Researcher: The target is the cyanophage baseplate Pam3 plug gp18 domain-containing protein from Pasteurellaceae, possibly a single domain of it.

Target sequence: MTLKIYEVPVKNIPNQSLSVVVGGIGFDIELNTRLNEELYLSLKANGKSILNNRICRDRTPLISVEYLNVGNVNLAFFDTQGKQNPHYQALGTRYKLIFVER

Starting antibody Fv, numbered sequentially along each chain: VH: QVQLQESGPGLVKPSETLSLTCTVSGGSVSGYKWSWIRQPPGKGLEWIGYIENPENTNYNPSLKSRVTISVDTAKNQFSLNLNSVTAADTAVYYCAREDHKEEGGARLLGGLGVWGQGTPVTVSS VL: DIVMTQSPLSLPVTPGEPASMSCRSSQSLEDYLGIIFLDWYLQKPGQSPQLLIYLLSNRASGVSDRFSGSGSGTNFTLKISRVEAEDVGVYYCMQNYEGPLTFGPGTKVDIK

Folding the sequences together gives this model.
């Protein structure tokens, strides 16, 4: 059982969109920072919306385990220097967006 | 094939600054995490720190007050400065790269897969 | 700091036979996604360390399938299914869960 770990190249800006392919699935990622500075993530898998404005918390898987369309893929933010929730000012450095493919 | 080569003085006097350079060939210094690791004679490995870019450095707390790791993209090198050395800093110093592979617009991560040959440093009067 | 320990510190082996060594961490290296941030490195005599296993069980490129890593929580094992003479050296585990990155003290593998 080989685990694959991917780091997504997010930028340290409050709002952004980007696309990656993980496990043969095309993911469209949207990151938005709200007025309280909390970070939210929306996700499409092969064009189909699977997450809509889910709050991002440290080491918290974003995809429900019952969402079968994405196979063995999930994602989370990791604070590389502590256990704080991600903030846009340190995206891509302190706060990494990680995909796991089983 | 990316290759790493440490360079610097083999002998440093106590209280002075140890300065080492790791030269990267066959690849770019940009976009990778670069580590310094040391091994005192007859002992195990000790992580000194890494740099990914000037805004993402991480140092071993036991050394943090004395350590600086920097990157020079123009020379394709990264460097270690360790201030105020003592005999306890005598070691073989290694540079290493955290491997990754570009796949689908993301970075498939690996471990410390590329190491230099190591450069011995003695701190002595 | 996460303290890594290894046992045995010295492991005499016979070529052709299996070998096994252990690594323990002072706290769990497992996150909520099930990722275990544990690597294994081999340092052959007179050489730099080389990566064998990363993220618990992934073999690095060019590493023989005789090597396998396993474990959970705080207890980890490296196995060599059939020891060869070139397997001599010191085996280090390393955690990459939380800074500072820390190595175990090593298991020295020698031919009997």
């Amino acid at each position: 059982m080989t685990l694959k770990i991917y780091e997504v190249p997010v930028k340290n800006i409050p709002n952004q969109s980007l696309s990656v392919v993980v496990g043969g699935i095309g993911f469209d990622i949207e990151l938005n920072t709200r007025l309280n500075e909390e970070l939210y993530l929306s996700l499409k898998a092969n064009g189909k919306s699977i997450l809509n404005n889910r709050i991002c918390r440290d080491r918290t898987p974003l995809i429900s385990v019952e969402y079968l369309n994405v196979g063995n893929v999930n994602l989370a933010f990791f604070d590389t220097q502590g256990k704080q929730n991600p903030h846009y000012q340190a995206l891509g450095t302190r706060y990494k967006l990680i995909f796991v493919e089983r | 094939q990316v290759q790493l080569q440490e360079s610097g003085p083999g002998l440093v006097k106590p209280s002075e600054t140890l300065s080492l350079t790791c030269t990267v060939s066959g690849g770019s210094v940009s976009g990778y995490k670069w580590s310094w690791i040391r091994q005192p004679p007859g002992k195990g490995l000790e992580w000194i720190g890494y740099i990914e870019n000037p805004e993402n450095t991480n140092y071993n707390p036991s050394l943090k007050s004395r350590v600086t790791i920097s990157v020079d993209t123009a020379k394709n090198q990264f460097s270690l400065n360790l201030n105020s050395v003592t005999a306890a800093d005598t070691a073989v110093y290694y540079c290493a790269r955290e491997d990754h592979k570009e796949e689908g617009g993301a970075r498939l991560l690996g471990g410390l897969g590329v190491w230099g040959q190591g450069t011995p440093v003695t701190v002595s009067s | 700091d996460i303290v890594m320990t290894q046992s045995p510190l010295s492991l005499p082996v016979t070529p052709g036979e299996p070998a096994s060594m252990s690594c323990r961490s002072s706290q769990s290296l497992e996150d909520y996604l099930g990722i275990i941030f544990l690597d294994w490195y081999l340092q052959k005599p007179g050489q730099s360390p080389q990566l064998l296993i990363y993220l618990l069980s992934n073999r690095a490129s060019g590493v023989s399938d005789r090597f396998s890593g396993s474990g959970s929580g705080t207890n980890f094992t490296l196995k060599i299914s059939r020891v060869e003479a070139e397997d001599v050296g010191v085996y280090y585990c390393m955690q990459n869960y939380e800074g500072p990155l820390t190595f175990g003290p090593g298991t020295k593998v020698d031919i009997k």

Modeller: All structures and effects of replacements here come from computational prediction, not measurement.

Researcher: What does heavy-chain L109F do with light-chain D31E/Y97T?

Modeller: The step is predicted to be neutral, so the start remains the parent. In CDR-H3, Phe109 keeps leucine's packing and backbone hydrogen bond with target Ile5 but stops packing against Glu7. Light-chain 31 trades contact with target Phe78 for a salt bridge to Arg59, while neither residue at 97 engages the target steadily.

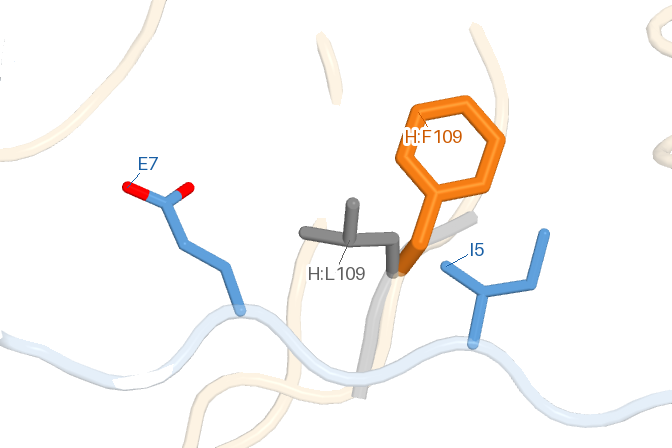
Heavy-chain L109F beside target Ile5 and Glu7, with the old side chain gray, the new one orange and target residues blue. Dashes in these pictures mark polar contacts in a single prediction; only those that persist from model to model count as bonds in the text.

Researcher: And heavy-chain G104S/R107E?

Modeller: Predicted affinity falls sharply, and the model cannot place the antibody reliably. In the parent, Gly104 hydrogen-bonds to target Val21's backbone, and Arg107 pairs with Glu7 through both backbone and charge. Glutamate there might repel Glu7, though its effect cannot be separated from serine's.

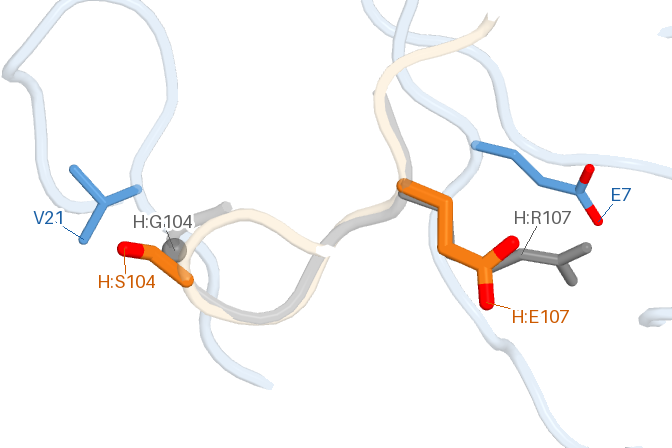
Heavy-chain G104S/R107E with target Glu7 and Val21.

Researcher: What about heavy-chain G105Y/R107N plus light-chain L33P?

Modeller: The calculation strongly disfavors it. Heavy-chain Tyr105, like glycine, only grazes the target, and Asn107 keeps the backbone bond to Glu7 without the salt bridge. In CDR-L1, Leu33 lies against target Pro61, Asn74, Ala76, Phe78 and Val100. Proline packs only against Pro61, plausibly leaving a largely hydrophobic patch uncovered.

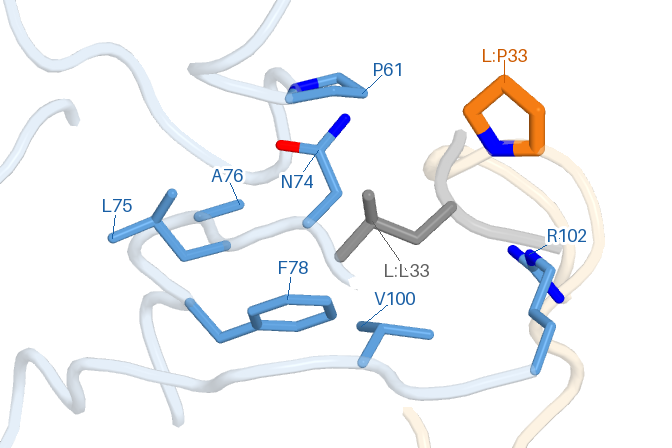
Light-chain L33P with target Pro61, Ala76, Phe78 and Val100.

Researcher: How does heavy-chain R107L/L108F fare with light-chain S57L?

Modeller: It ranks far lower, with no dependable complex to inspect. Leucine cannot reproduce heavy-chain Arg107's salt bridge, and phenylalanine may crowd Leu108's place against target Lys4 and Tyr6. Light-chain Ser57 only brushes target Met1 in the parent.

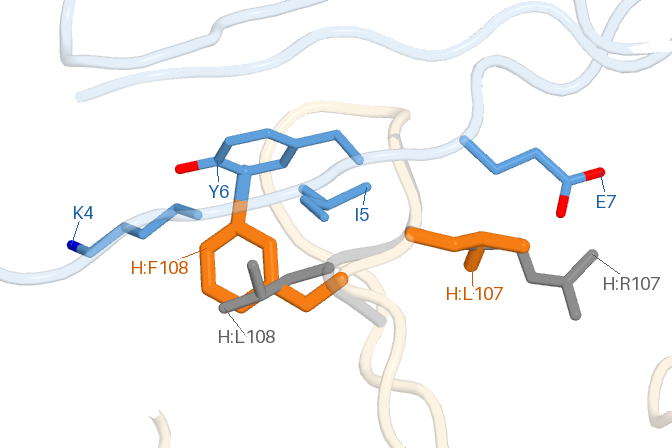
Heavy-chain R107L/L108F with target Lys4, Tyr6 and Glu7.

Researcher: And heavy-chain E103K with light-chain Y32L?

Modeller: This is predicted to be beneficial and becomes the parent. The replaced residues' contacts do not explain why. Heavy-chain Lys103 still packs against target Tyr6, but loses the hydrogen bond and sits near the like-charged Lys4. Light-chain Leu32 keeps target Pro61 and releases Arg59. The gain may lie elsewhere: light-chain Leu33 now reaches target Leu75, and light-chain Glu98 forms a salt bridge with Lys83.

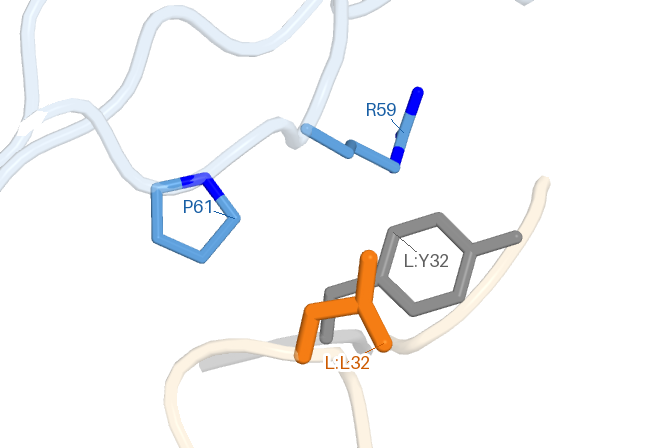
Light-chain Y32L with target Arg59 and Pro61.

Researcher: From that parent, what does heavy-chain L108V do with light-chain I35V/S57N?

Modeller: By the model, it is less likely to bind. The shorter heavy-chain Val108 touches target Tyr6 but no longer Lys4. Light-chain Val35 still meets target Leu3, Ile5 and Val100, and Asn57 keeps serine's hydrogen bond to Met1's backbone in this parent. Light-chain Leu33 loses target Phe78, so thinner packing may be the cost.

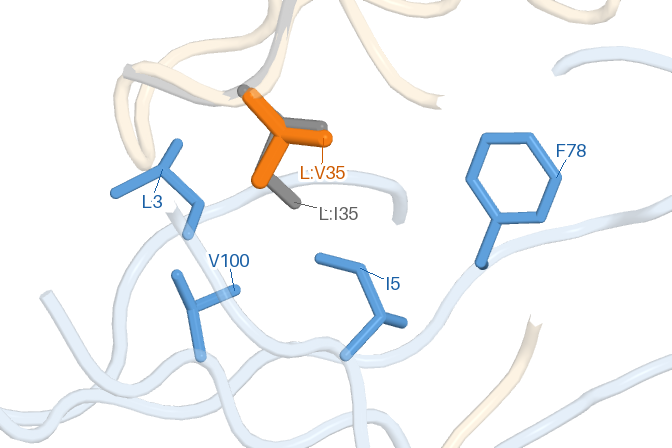
Light-chain I35V with target Leu3, Ile5, Phe78 and Val100.

Researcher: And light-chain I35Y/S57G/E98D?

Modeller: The ranking hardly moves, and the parent stays. Tyr35 covers the same hydrophobic target residues as isoleucine, suggesting room for a ring. Asp98 preserves the salt bridge to target Lys83, while Gly57 gives up the bond to Met1.

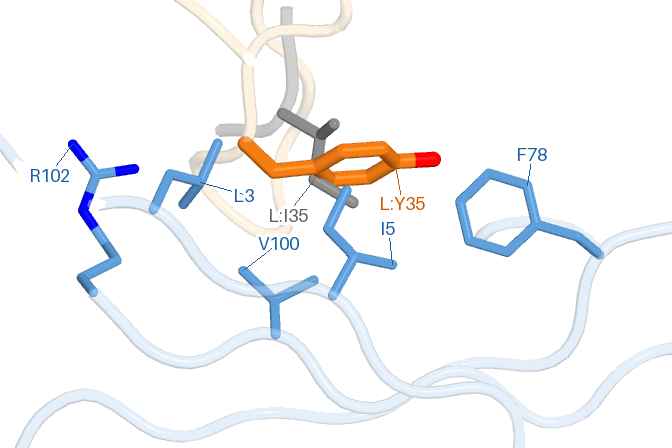
Light-chain I35Y with target Leu3, Ile5 and Val100.

Researcher: What happens with heavy-chain A106V/R107W and light-chain E98Q?

Modeller: Predicted affinity falls despite added packing. Heavy-chain Val106 extends from target Tyr6 to Val8, Val20 and Val22, and Trp107 rests against Glu7, keeping the backbone bond that is arginine's only steady contact in this parent. However, light-chain Gln98 exchanges the salt bridge for contact with target Gln81, and heavy-chain Lys103 leaves Tyr6. Those losses may outweigh the gains.

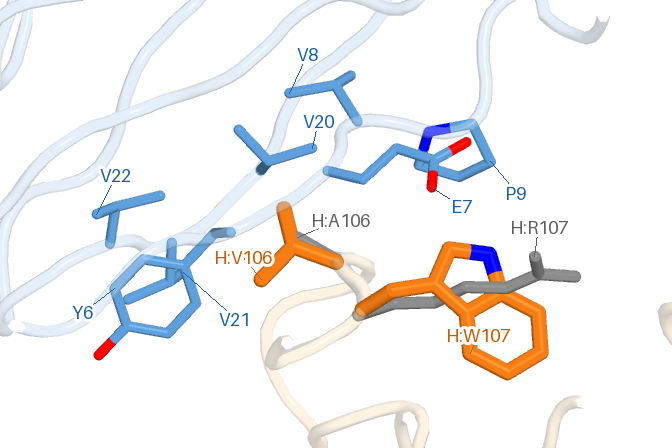
Heavy-chain A106V/R107W with target Tyr6, Glu7, Val8, Val20 and Val22.

Researcher: And heavy-chain G104S/L108T/L109R?

Modeller: It is predicted to be strongly deleterious. Ser104 keeps the backbone bond to target Val21, but Thr108 loses Lys4. Arg109 gains a salt bridge to target Glu7 while abandoning both packing and backbone bonding with Ile5. Charge seems a poor substitute for pairing along that strand, which phenylalanine preserves.

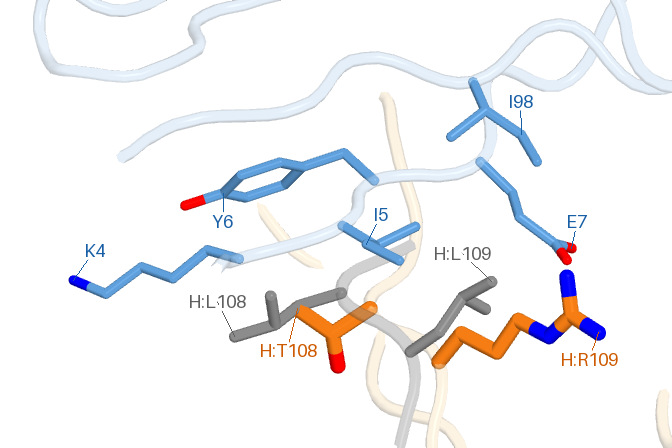
Heavy-chain L108T/L109R with target Lys4, Ile5, Tyr6 and Glu7.

Researcher: What about heavy-chain N56H with light-chain L33W/N58F?

Modeller: That ranks much lower. In CDR-H2, His56 loses asparagine's hydrogen bonds to target Gln81 and Thr93. Light-chain Phe58 packs against target Thr2 and Leu3, but its ring cannot supply asparagine's bond to Leu3's backbone. Light-chain Trp33 retains leucine's partners, so the missing hydrogen bonds are the more visible suspects.

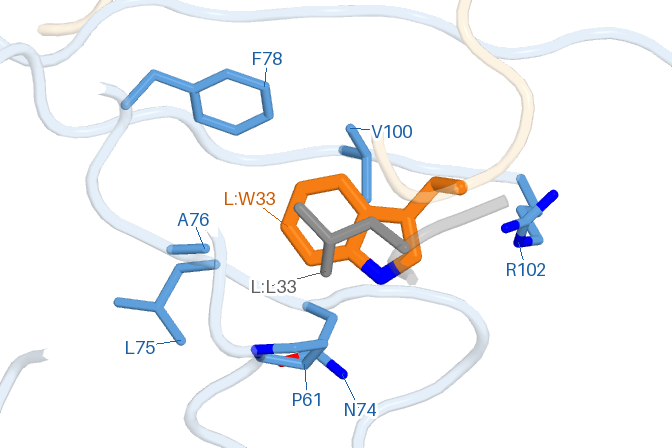
Light-chain L33W with target Pro61, Leu75, Phe78 and Val100.

Researcher: And heavy-chain N56S/G105R with light-chain F37Y?

Modeller: The calculation disfavors it. Heavy-chain Ser56 also drops the bonds to target Gln81 and Thr93. Heavy-chain Arg105 reaches target Leu18, while neighboring Gly104 loses its bond to Val21, perhaps because the loop shifts. Light-chain Tyr37 keeps phenylalanine's contact with target Phe78.

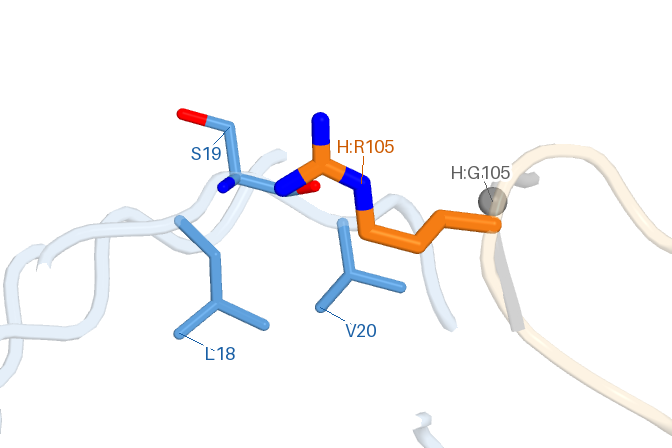
Heavy-chain G105R with target Leu18, Ser19 and Val20.

Researcher: How does heavy-chain E52T with light-chain D31G compare?

Modeller: It is far less likely to bind, by the model. Uncharged heavy-chain Thr52 escapes glutamate's proximity to target Glu7 but forfeits the salt bridge to Lys96. Light-chain Gly31 loses target Phe78, and nearby Leu33 loses Ala76 and Phe78. Either replacement could be responsible.

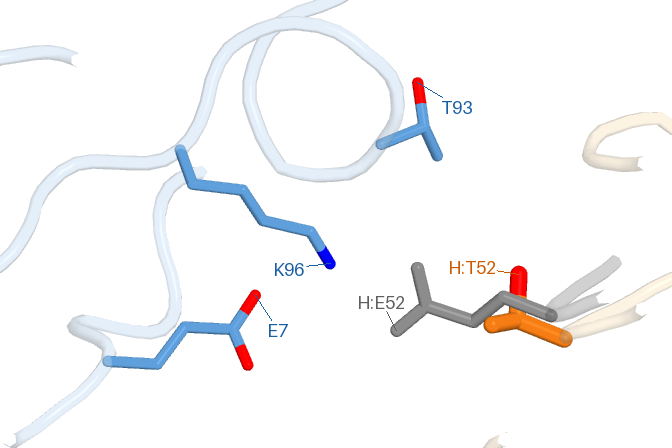
Heavy-chain E52T with target Glu7, Thr93 and Lys96.

Researcher: And heavy-chain G104R/A106F with light-chain N58Q?

Modeller: Predicted affinity falls steeply, and the complex is too uncertain to read contacts from. Bulky residues replacing heavy-chain Gly104 and Ala106 may crowd the loop near target Val21 and Tyr6. The longer light-chain glutamine might also miss target Leu3's backbone.

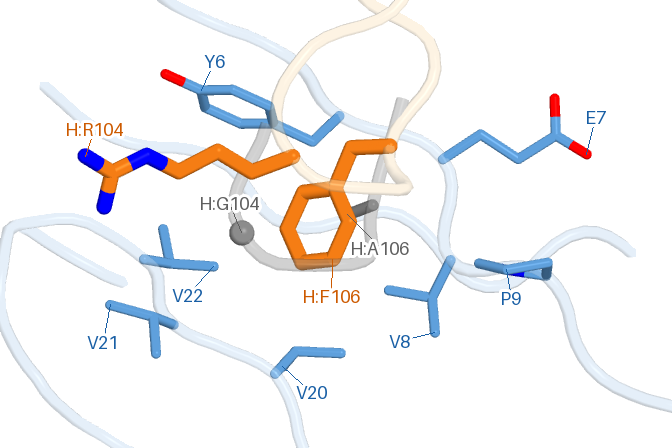
Heavy-chain G104R/A106F with target Tyr6, Val20 and Val21.

Researcher: What does heavy-chain T57K/G110L do with light-chain L32R?

Modeller: The calculation favors it, making it the new parent. Light-chain Arg32 keeps target Pro61 and adds packing and a hydrogen bond with Thr60, which its long, polar side chain suits. Heavy-chain 57, previously just skimming target Gln81, now bonds to it through the backbone. Heavy-chain 110 has no lasting target contact before or after. The new hydrogen bonds may help, but no replacement is isolated.

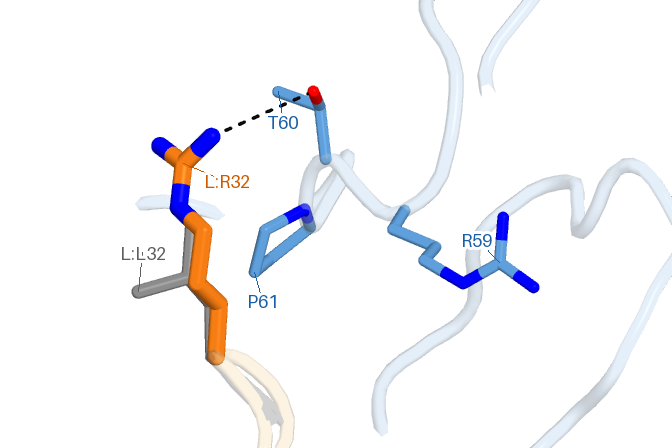
Light-chain L32R with target Arg59, Thr60 and Pro61.

Researcher: And heavy-chain E52D/N58R?

Modeller: Predicted affinity is essentially unchanged, so the parent stands. Asp52 keeps the salt bridge to target Lys96 without sitting close to Glu7. Arg58 preserves asparagine's bond to target Thr80's backbone and adds packing against Gln81.

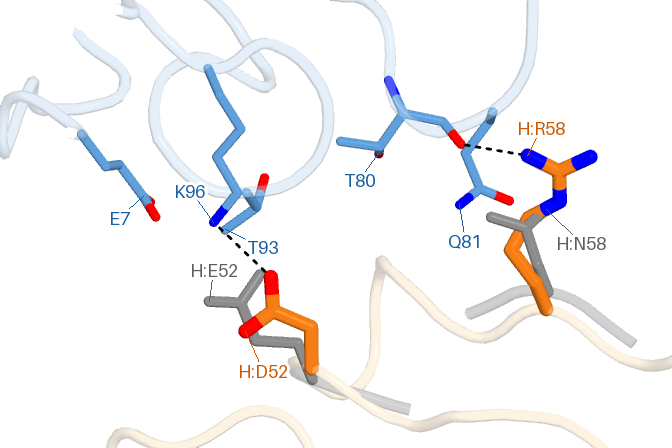
Heavy-chain E52D/N58R with target Glu7, Thr80, Gln81 and Lys96.

Researcher: Which design is best overall?

Modeller: The current parent, carrying heavy-chain T57K/E103K/G110L and light-chain Y32R relative to the start. It ranks far higher, with a confidently predicted interface.

Its sequence: VH: QVQLQESGPGLVKPSETLSLTCTVSGGSVSGYKWSWIRQPPGKGLEWIGYIENPENKNYNPSLKSRVTISVDTAKNQFSLNLNSVTAADTAVYYCAREDHKEKGGARLLLGLGVWGQGTPVTVSS VL: DIVMTQSPLSLPVTPGEPASMSCRSSQSLEDRLGIIFLDWYLQKPGQSPQLLIYLLSNRASGVSDRFSGSGSGTNFTLKISRVEAEDVGVYYCMQNYEGPLTFGPGTKVDIK

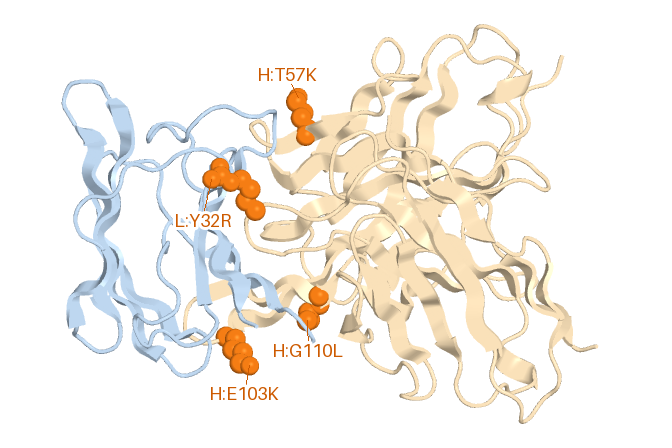
The whole final complex, target pale blue and antibody pale orange, with side chains that differ from the start as orange spheres.

Researcher: What does this target want from a binder?

Modeller: The predictions favor backbone pairing from heavy-chain Gly104, Arg107 and Leu109 to target Val21, Glu7 and Ile5. They lean toward small residues at heavy-chain 104 to 106, leucine at 108, and leucine or phenylalanine at 109.

They favor hydrophobic cover from light-chain Leu33 around target Phe78 and Val100, and from isoleucine or tyrosine at light-chain 35 over Leu3 and Ile5. Polar anchors complete the site: an acid at heavy-chain 52 for target Lys96, heavy-chain Asn56 near Thr80 and Gln81, light-chain Asn58 for Leu3's backbone, and light-chain Arg32 for Thr60.

The calculations discourage steps that replace heavy-chain Arg107, shorten Leu108, put arginine at 109, remove the acid at 52 or either of those asparagines, or put proline at light-chain 33. Since every step combines replacements, these remain inferences about individual positions.